# Side-chain choices in a minibinder for a cyanobacterial DUF4359 protein

The target is a DUF4359 domain-containing protein from Cyanophyceae, possibly a single domain of it.

Target sequence: MKLQTVLIVGIAIAGIMATTNPSKERYVEYATEQFSETGKNSLCAGDNIPIAVQQSCKFVISQGKVALKPVIGNATKQQNFGLFSLYETDMPNKKITTLAAFGNFFMFK

Starting minibinder, 76 residues: NNYSSSSSMESMFKFYKKLKKEFKRLLKLYKKLKKNGSADPEILLAIKINLKAFAFILGPLGGKDPEDYEKKVEAL

Predicted starting complex, target first:
Amino acid sequence: MKLQTVLIVGIAIAGIMATTNPSKERYVEYATEQFSETGKNSLCAGDNIPIAVQQSCKFVISQGKVALKPVIGNATKQQNFGLFSLYETDMPNKKITTLAAFGNFFMFK
Amino acid sequence: NNYSSSSSMESMFKFYKKLKKEFKRLLKLYKKLKKNGSADPEILLAIKINLKAFAFILGPLGGKDPEDYEKKVEAL
Repeated sequence: MKLQTVLIVGIAIAGIMATTNPSKERYVEYATEQFSETGKNSLCAGDNIPIAVQQSCKFVISQGKVALKPVIGNATKQQNFGLFSLYETDMPNKKITTLAAFGNFFMFK
Repeated sequence: NNYSSSSSMESMFKFYKKLKKEFKRLLKLYKKLKKNGSADPEILLAIKINLKAFAFILGPLGGKDPEDYEKKVEAL
């Protein structure tokens, strides 16, 4: 492979990574949805839970999600490396770190 | 993006206070029904599931509030 071809491909990859590096706004939306779905799946689901109770539980979490989005935003710091970002969200009992690259998020649990 | 406009923060604080009030009301109801010994186990389960949902939301919303809502529900 010619040196010129390797440089052109590398520049193209870097350009794609830089243009698909997710913003803080996109991360906050993602993190809010992940928090809500985790709560619904862990707290509201179960074979021994009546459907009406499951729906009431999910409703509380869905309503709380609306109020939690600005809290998550204010608790989140971005480390922007240009080609990708690391997001840290400081929740009361733990820090959540997420790799953001290529338009996607990879949350470390 | 600024997620903490004055109007938005005031609405969130009011929501937190209402949710905390409902949590405390449900917690008292659960304890009263359990103490009486005649409550239907399915009703106790229903209240407890909703208490868990309230606690899940209240914790992050509370910020520096020292309340540990999840521990209060776990102690039931």

The site is mostly helical and hydrophobic. The binder's second helix lies along target Phe35, Leu43, Val53, Cys57, Val60, Ile61 and Leu68, with a hydrogen bond to target Ser56. Its first helix meets target Ala67, Pro70 and Val71.

All structures here are predicted, and the binding outcomes are computed from their interfaces rather than measured. Each variant is built on and compared with the running best, initially the starting design.

## 1. Pro66 to Gly

Changing binder Pro66 to Gly leaves predicted binding about the same. Glycine allows a more flexible loop, but neither residue makes steady contact with the target. Proline stays.

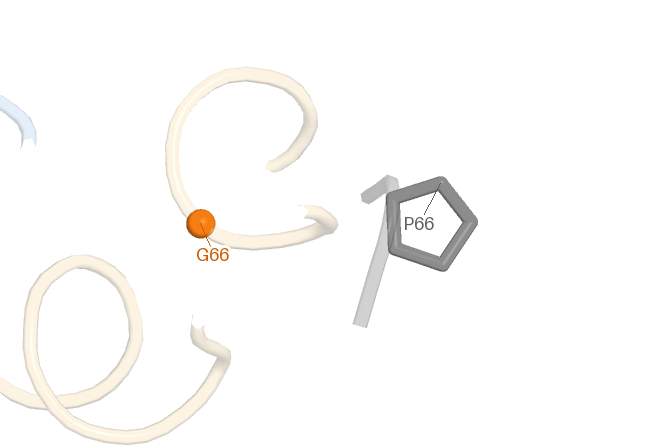
Pro66 to Gly, with the old binder laid onto the new pose: the old side chain is gray, the new orange, and target residues, blue in other close-ups, are too distant to draw. These views use one predicted model apiece and draw its polar contacts as dashes; the text counts only contacts that most of the models share.

## 2. Ile49 to Thr, Asn50 to Leu, Ile57 to Val

Together, binder Ile49 to Thr, Asn50 to Leu and Ile57 to Val are computed to be neutral. All lie in the second helix. Threonine keeps the contacts with target Ile49, Val53 and Cys57. Leucine trades the hydrogen bond to target Ser56 for packing against Ser56 and Cys57, while the shorter valine keeps target Gly64 but loses Ile61. Binder Leu45 also settles against target Asn48. Gains and losses may cancel, and the set is dropped.

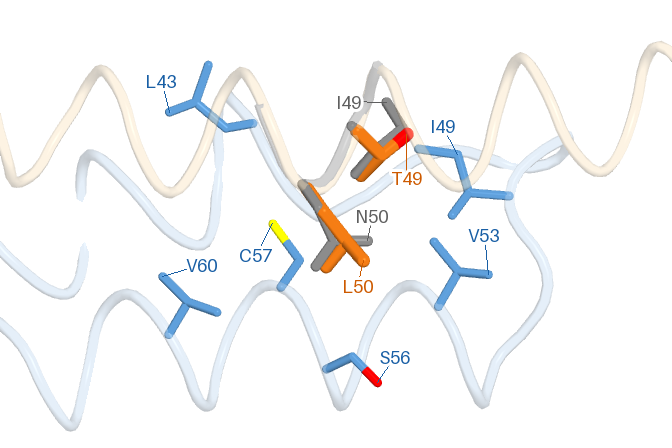
Ile49 to Thr and Asn50 to Leu, near target Ile49, Val53, Ser56 and Cys57.

## 3. Tyr3 to Trp

Binder Tyr3 to Trp makes little difference to predicted binding. In these structures, neither aromatic ring at this loop position rests consistently on the target. Tyrosine remains.

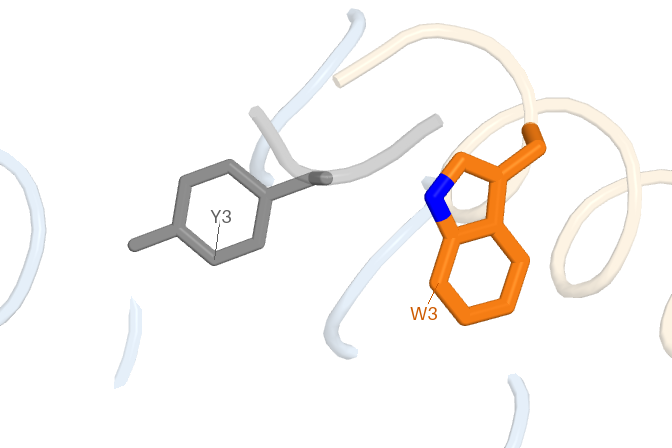
Tyr3 to Trp, with the old binder overlaid on the new pose and no target residue near enough to draw.

## 4. Ala46 to Phe

Binder Ala46 to Phe is predicted to weaken binding. Alanine, in the second helix, sits against target Val53, and phenylalanine reaches target Ser56 as well. The ring may be too bulky to fit comfortably where a methyl group suffices, so Ala46 stays.

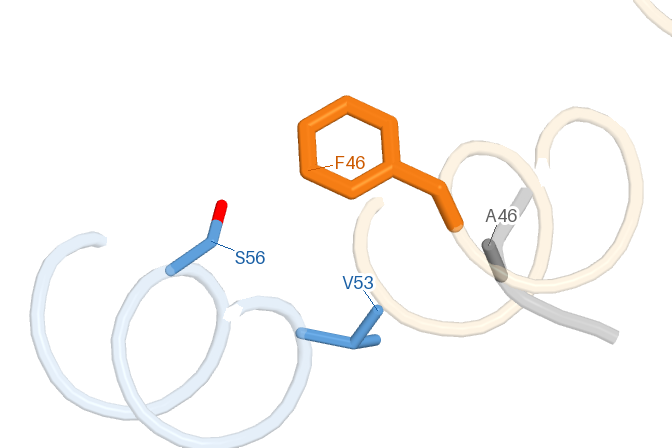
Ala46 to Phe, beside target Val53 and Ser56.

## 5. Leu45 to Met, Ala53 to Val, Phe54 to Tyr

Combining binder Leu45 to Met, Ala53 to Val and Phe54 to Tyr in the second helix is computed to be unfavorable. Leucine only grazes target Asn48, and methionine adds equally faint contacts with target Ile49 and Pro50. Valine keeps alanine's partners, target Cys57, Val60 and Ile61, and adds Leu43. Tyrosine meets target Val60 as phenylalanine does.

Elsewhere, the hydrogen bond to target Ser56 disappears, and binder Phe56 and Ile57 both lose target Ile61. The branched valine might wedge the helices apart, though no single substitution can be blamed. None is kept.

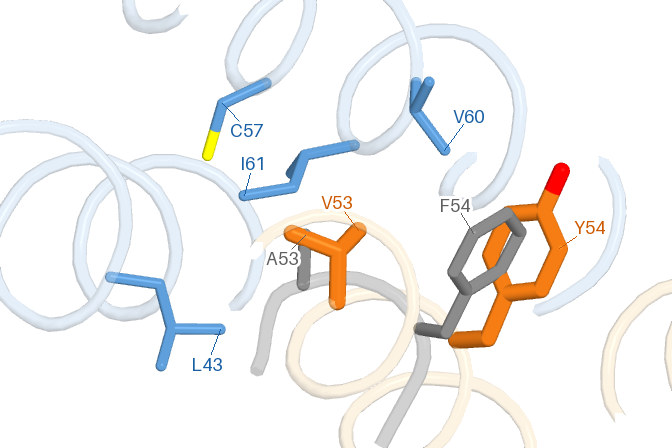
Ala53 to Val and Phe54 to Tyr, with target Leu43, Cys57, Val60 and Ile61.

## 6. Phe15 to Tyr

Binder Phe15 to Tyr is predicted to strengthen binding. From the first helix, phenylalanine rests on target Ala67, whereas tyrosine covers Gly64 too. These small residues leave the target helix fairly flat, and the hydroxyl probably extends the ring's reach across it. This becomes the running best.

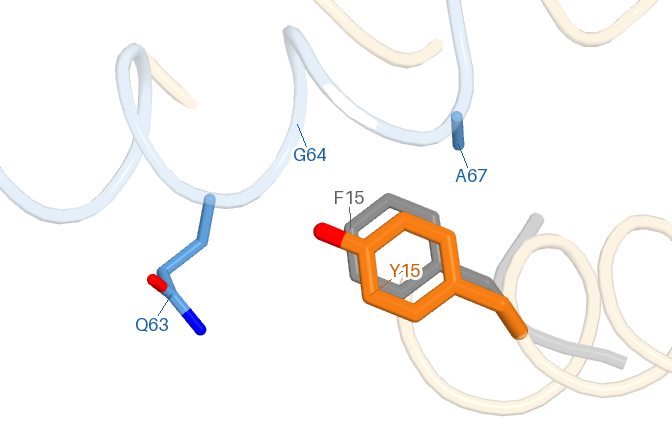
Phe15 to Tyr, facing target Gln63, Gly64 and Ala67.

## 7. Leu45 to Tyr

The substitution of binder Leu45 to Tyr is computed to be unfavorable. Where leucine hardly reaches target Asn48, tyrosine hydrogen-bonds to it and lies against both it and target Ile49. These added contacts do not explain the result. Leucine is retained.

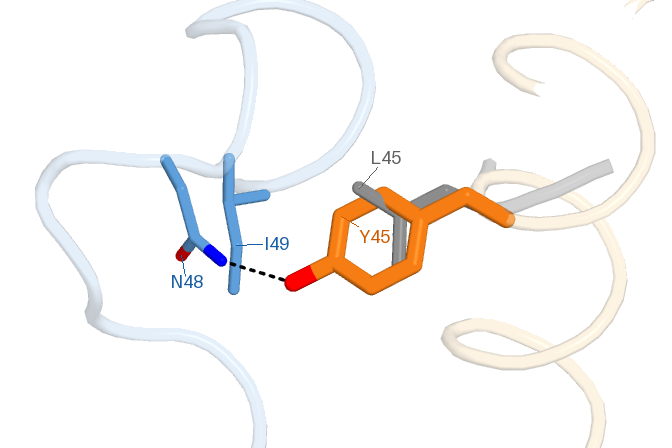
Leu45 to Tyr, next to target Asn48 and Ile49.

## 8. Lys52 to Trp, Ala53 to Tyr, Leu61 to Arg

Binder Lys52 to Trp, Ala53 to Tyr and Leu61 to Arg together are predicted to weaken binding greatly. Beforehand, these second-helix residues all face nonpolar surface: lysine skims target Leu43, alanine nestles against target Cys57, Val60 and Ile61, and leucine covers target Ala67 and Leu68.

The variant cannot be placed reliably on the target, so its contacts are unknown. Crowding from the large rings and a charge on a hydrophobic patch are both plausible causes. The set is discarded.

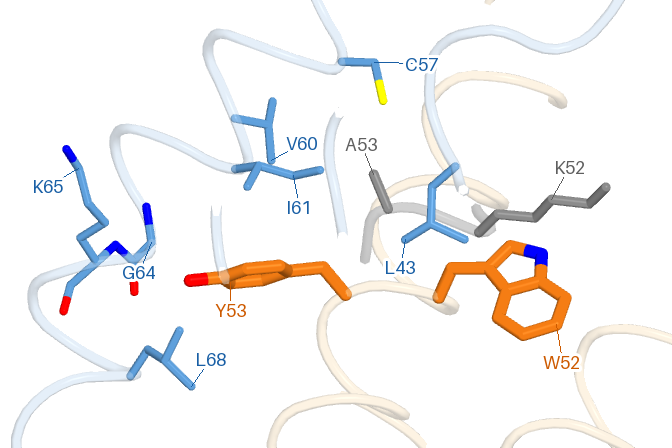
Ala53 to Tyr and Lys52 to Trp, with target residues including Leu43, Cys57, Val60 and Ile61.

## 9. Ile49 to Thr, Asn50 to Gln, Phe54 to Met

The combination of binder Ile49 to Thr, Asn50 to Gln and Phe54 to Met is computed to be favorable. Threonine holds target Val53 and Cys57 but gives up target Ile49. Glutamine preserves the hydrogen bond to target Ser56, and methionine touches target Val60 more lightly than phenylalanine. Binder Glu42 gains contact with target Pro50.

The longer amide or the flexible methionine may let the helix seat better, but their effects are not separated. All three substitutions enter the running best.

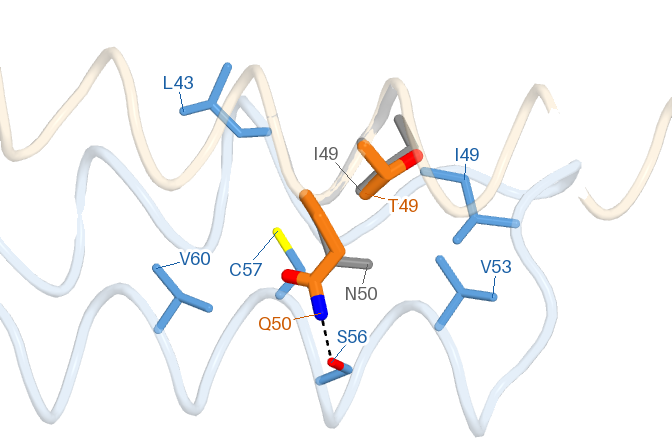
Ile49 to Thr and Asn50 to Gln, near target Ile49, Val53, Ser56 and Cys57.

## 10. Ser8 to Ala

Predicted binding is essentially unchanged by binder Ser8 to Ala. The first-helix serine only brushes target Pro70, and alanine has no steady partner, so there seems little to lose. Serine stays.

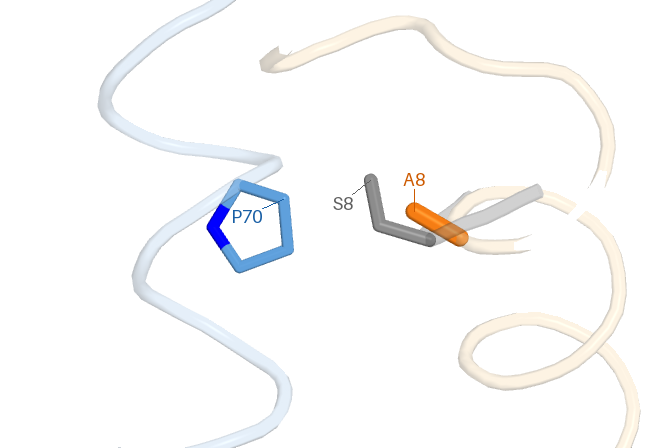
Ser8 to Ala, near target Pro70.

## 11. Leu61 to Ala

Shortening binder Leu61 to Ala is predicted to weaken binding. Leucine's packing against target Ala67 and Leu68 gives way to faint contact with Ala67 and Val71, and binder Met12 loses target Val71.

New contacts do appear: binder Tyr15 meets target Val66, binder Leu45 meets target Ile49, and binder Gln50 hydrogen-bonds to the backbone of target Cys57. They apparently cannot replace leucine's hydrophobic cover, and Leu61 remains.

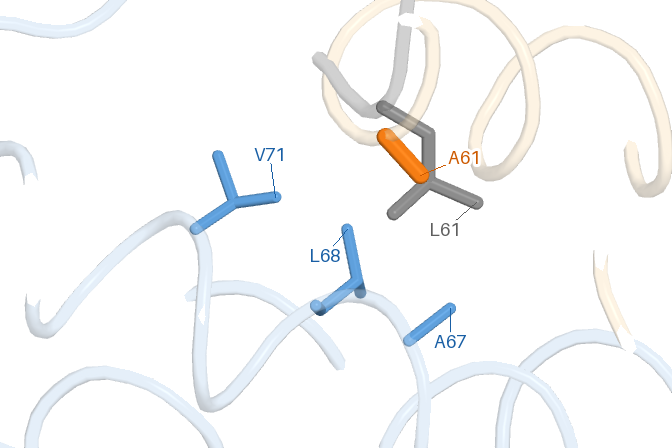
Leu61 to Ala, with target Ala67, Leu68 and Val71.

## 12. Met54 to Val

Binder Met54 to Val is computed to be unfavorable. Both side chains only graze target Val60, and binder Leu45 gains target Ile49, so the contacts offer no clear cause. Valine branches close to the backbone and may suit the helix less well. Methionine is kept.

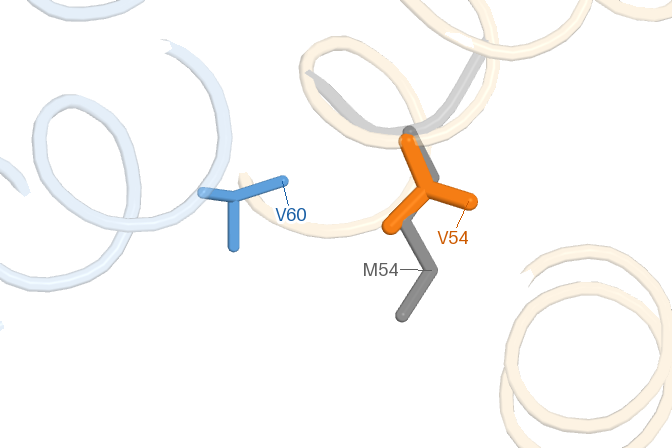
Met54 to Val, beside target Val60.

## 13. Phe56 to Tyr

With binder Phe56 to Tyr, predicted binding holds level. Either ring reaches from the second helix to target Phe35, Gly39, Leu43 and Ile61. Tyrosine adds hydrogen bonds to the backbone of target Phe35 and Gly39, which may merely repay the cost of taking its hydroxyl out of water. Phenylalanine stays.

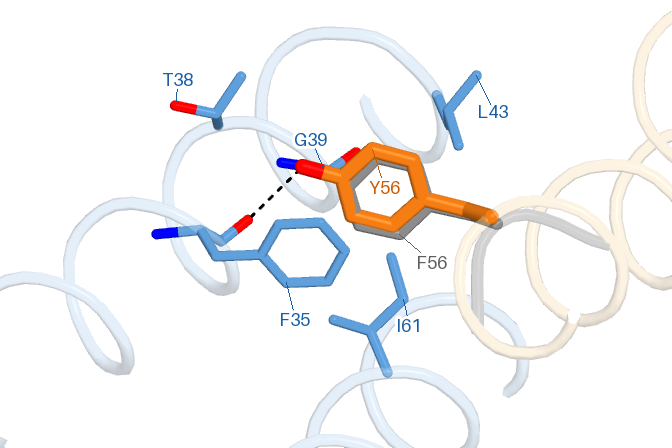
Phe56 to Tyr, among target Phe35, Thr38, Gly39, Leu43 and Ile61.

## 14. Met12 to Ala

Shortening binder Met12 to Ala is predicted to strengthen binding. Methionine lies against target Ala67 and Val71, while alanine just skims these and Pro70. Its first-helix neighbors gain contacts, however: binder Ser8 now rests on target Pro70, and binder Met9 on target Val71. Removing bulk probably lets this helix settle closer. Ala12 joins the running best.

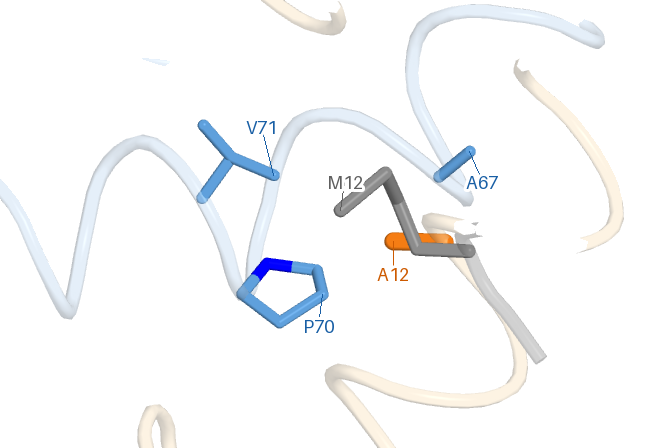
Met12 to Ala, facing target Ala67, Pro70 and Val71.

## 15. Thr49 to Ile

Returning binder Thr49 to Ile is computed to be neutral. Isoleucine keeps target Val53 and Cys57 and regains target Ile49. This suggests that the gain in variant 9 owes more to binder Gln50, Met54 or both. Threonine remains.

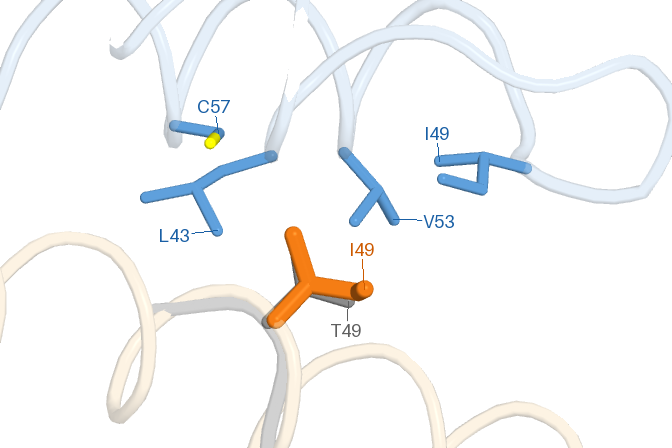
Thr49 to Ile, with target Leu43, Ile49, Val53 and Cys57.

## 16. Tyr3 to Leu, Tyr15 to Asn, Phe56 to Tyr

Together, binder Tyr3 to Leu, Tyr15 to Asn and Phe56 to Tyr are predicted to weaken binding. In the running best, Tyr3 now lies against target Glu25, Val28 and Gly73 and hydrogen-bonds to the Glu25 backbone, whereas leucine finds no steady contact. Asparagine keeps target Ala67 but loses Gly64. Binder Tyr56 again bonds to the backbone of target Phe35 and Gly39 but loses Ile61, while binder Ile57 gains target Leu68.

Since Phe56 to Tyr alone is neutral in variant 13, losing one or both of the other tyrosines is the likelier cause. The set is not kept.

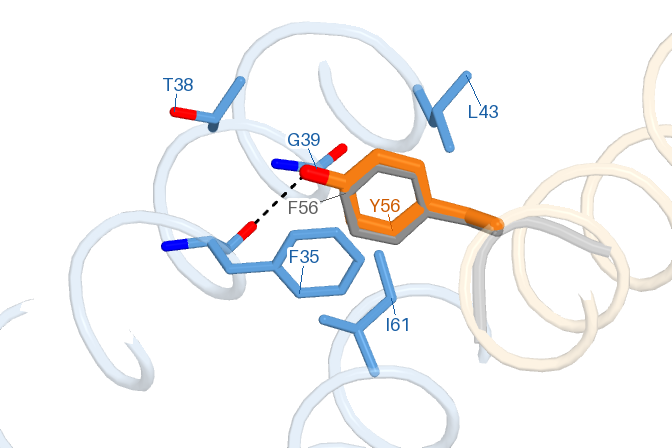
Phe56 to Tyr, with target Phe35, Thr38, Gly39, Leu43 and Ile61.

## What this target wants from a binder

The overall best is variant 14, which carries Met12 to Ala, Phe15 to Tyr, Ile49 to Thr, Asn50 to Gln and Phe54 to Met. Its interface is modelled with confidence, and it is predicted to bind far better than the starting design.

Final sequence: NNYSSSSSMESAFKYYKKLKKEFKRLLKLYKKLKKNGSADPEILLAIKTQLKAMAFILGPLGGKDPEDYEKKVEAL

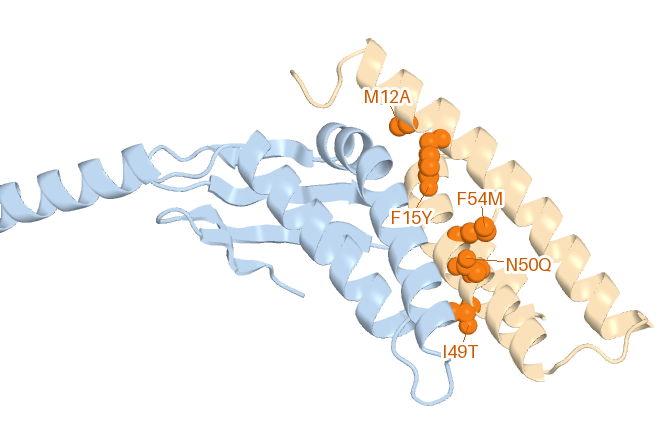
The final complex, with the target pale blue, the binder pale orange and side chains that differ from the start as orange spheres.

The predictions favor a largely hydrophobic face on the binder's second helix. Small Ala46 and Ala53 fit against the target helix running from Val53 to Ile61, and aromatic Phe56 lies by target Phe35 and Leu43. Binder Ile57, Pro60 and Leu61 extend the nonpolar cover toward target Leu68 and Met91. Binder Gln50 supplies a hydrogen bond to target Ser56 and is favored alongside Met54, while position 49 accepts threonine or isoleucine.

On the first helix, they favor tyrosine at 15, over target Gly64 and Ala67, and alanine at 12, with binder Ser8 and Met9 reaching the patch around target Pro70. Binder Tyr3 adds a loop contact whose own worth is uncertain.

The predictions argue against a bulky ring at binder position 46, tyrosine at 45, valine at 54 and alanine at 61. Enlarging Ala53 also looks risky, although it is tried only in combinations. Extra contacts and hydrogen bonds do not reliably improve predicted binding here, and a close fit between the helices appears to matter more.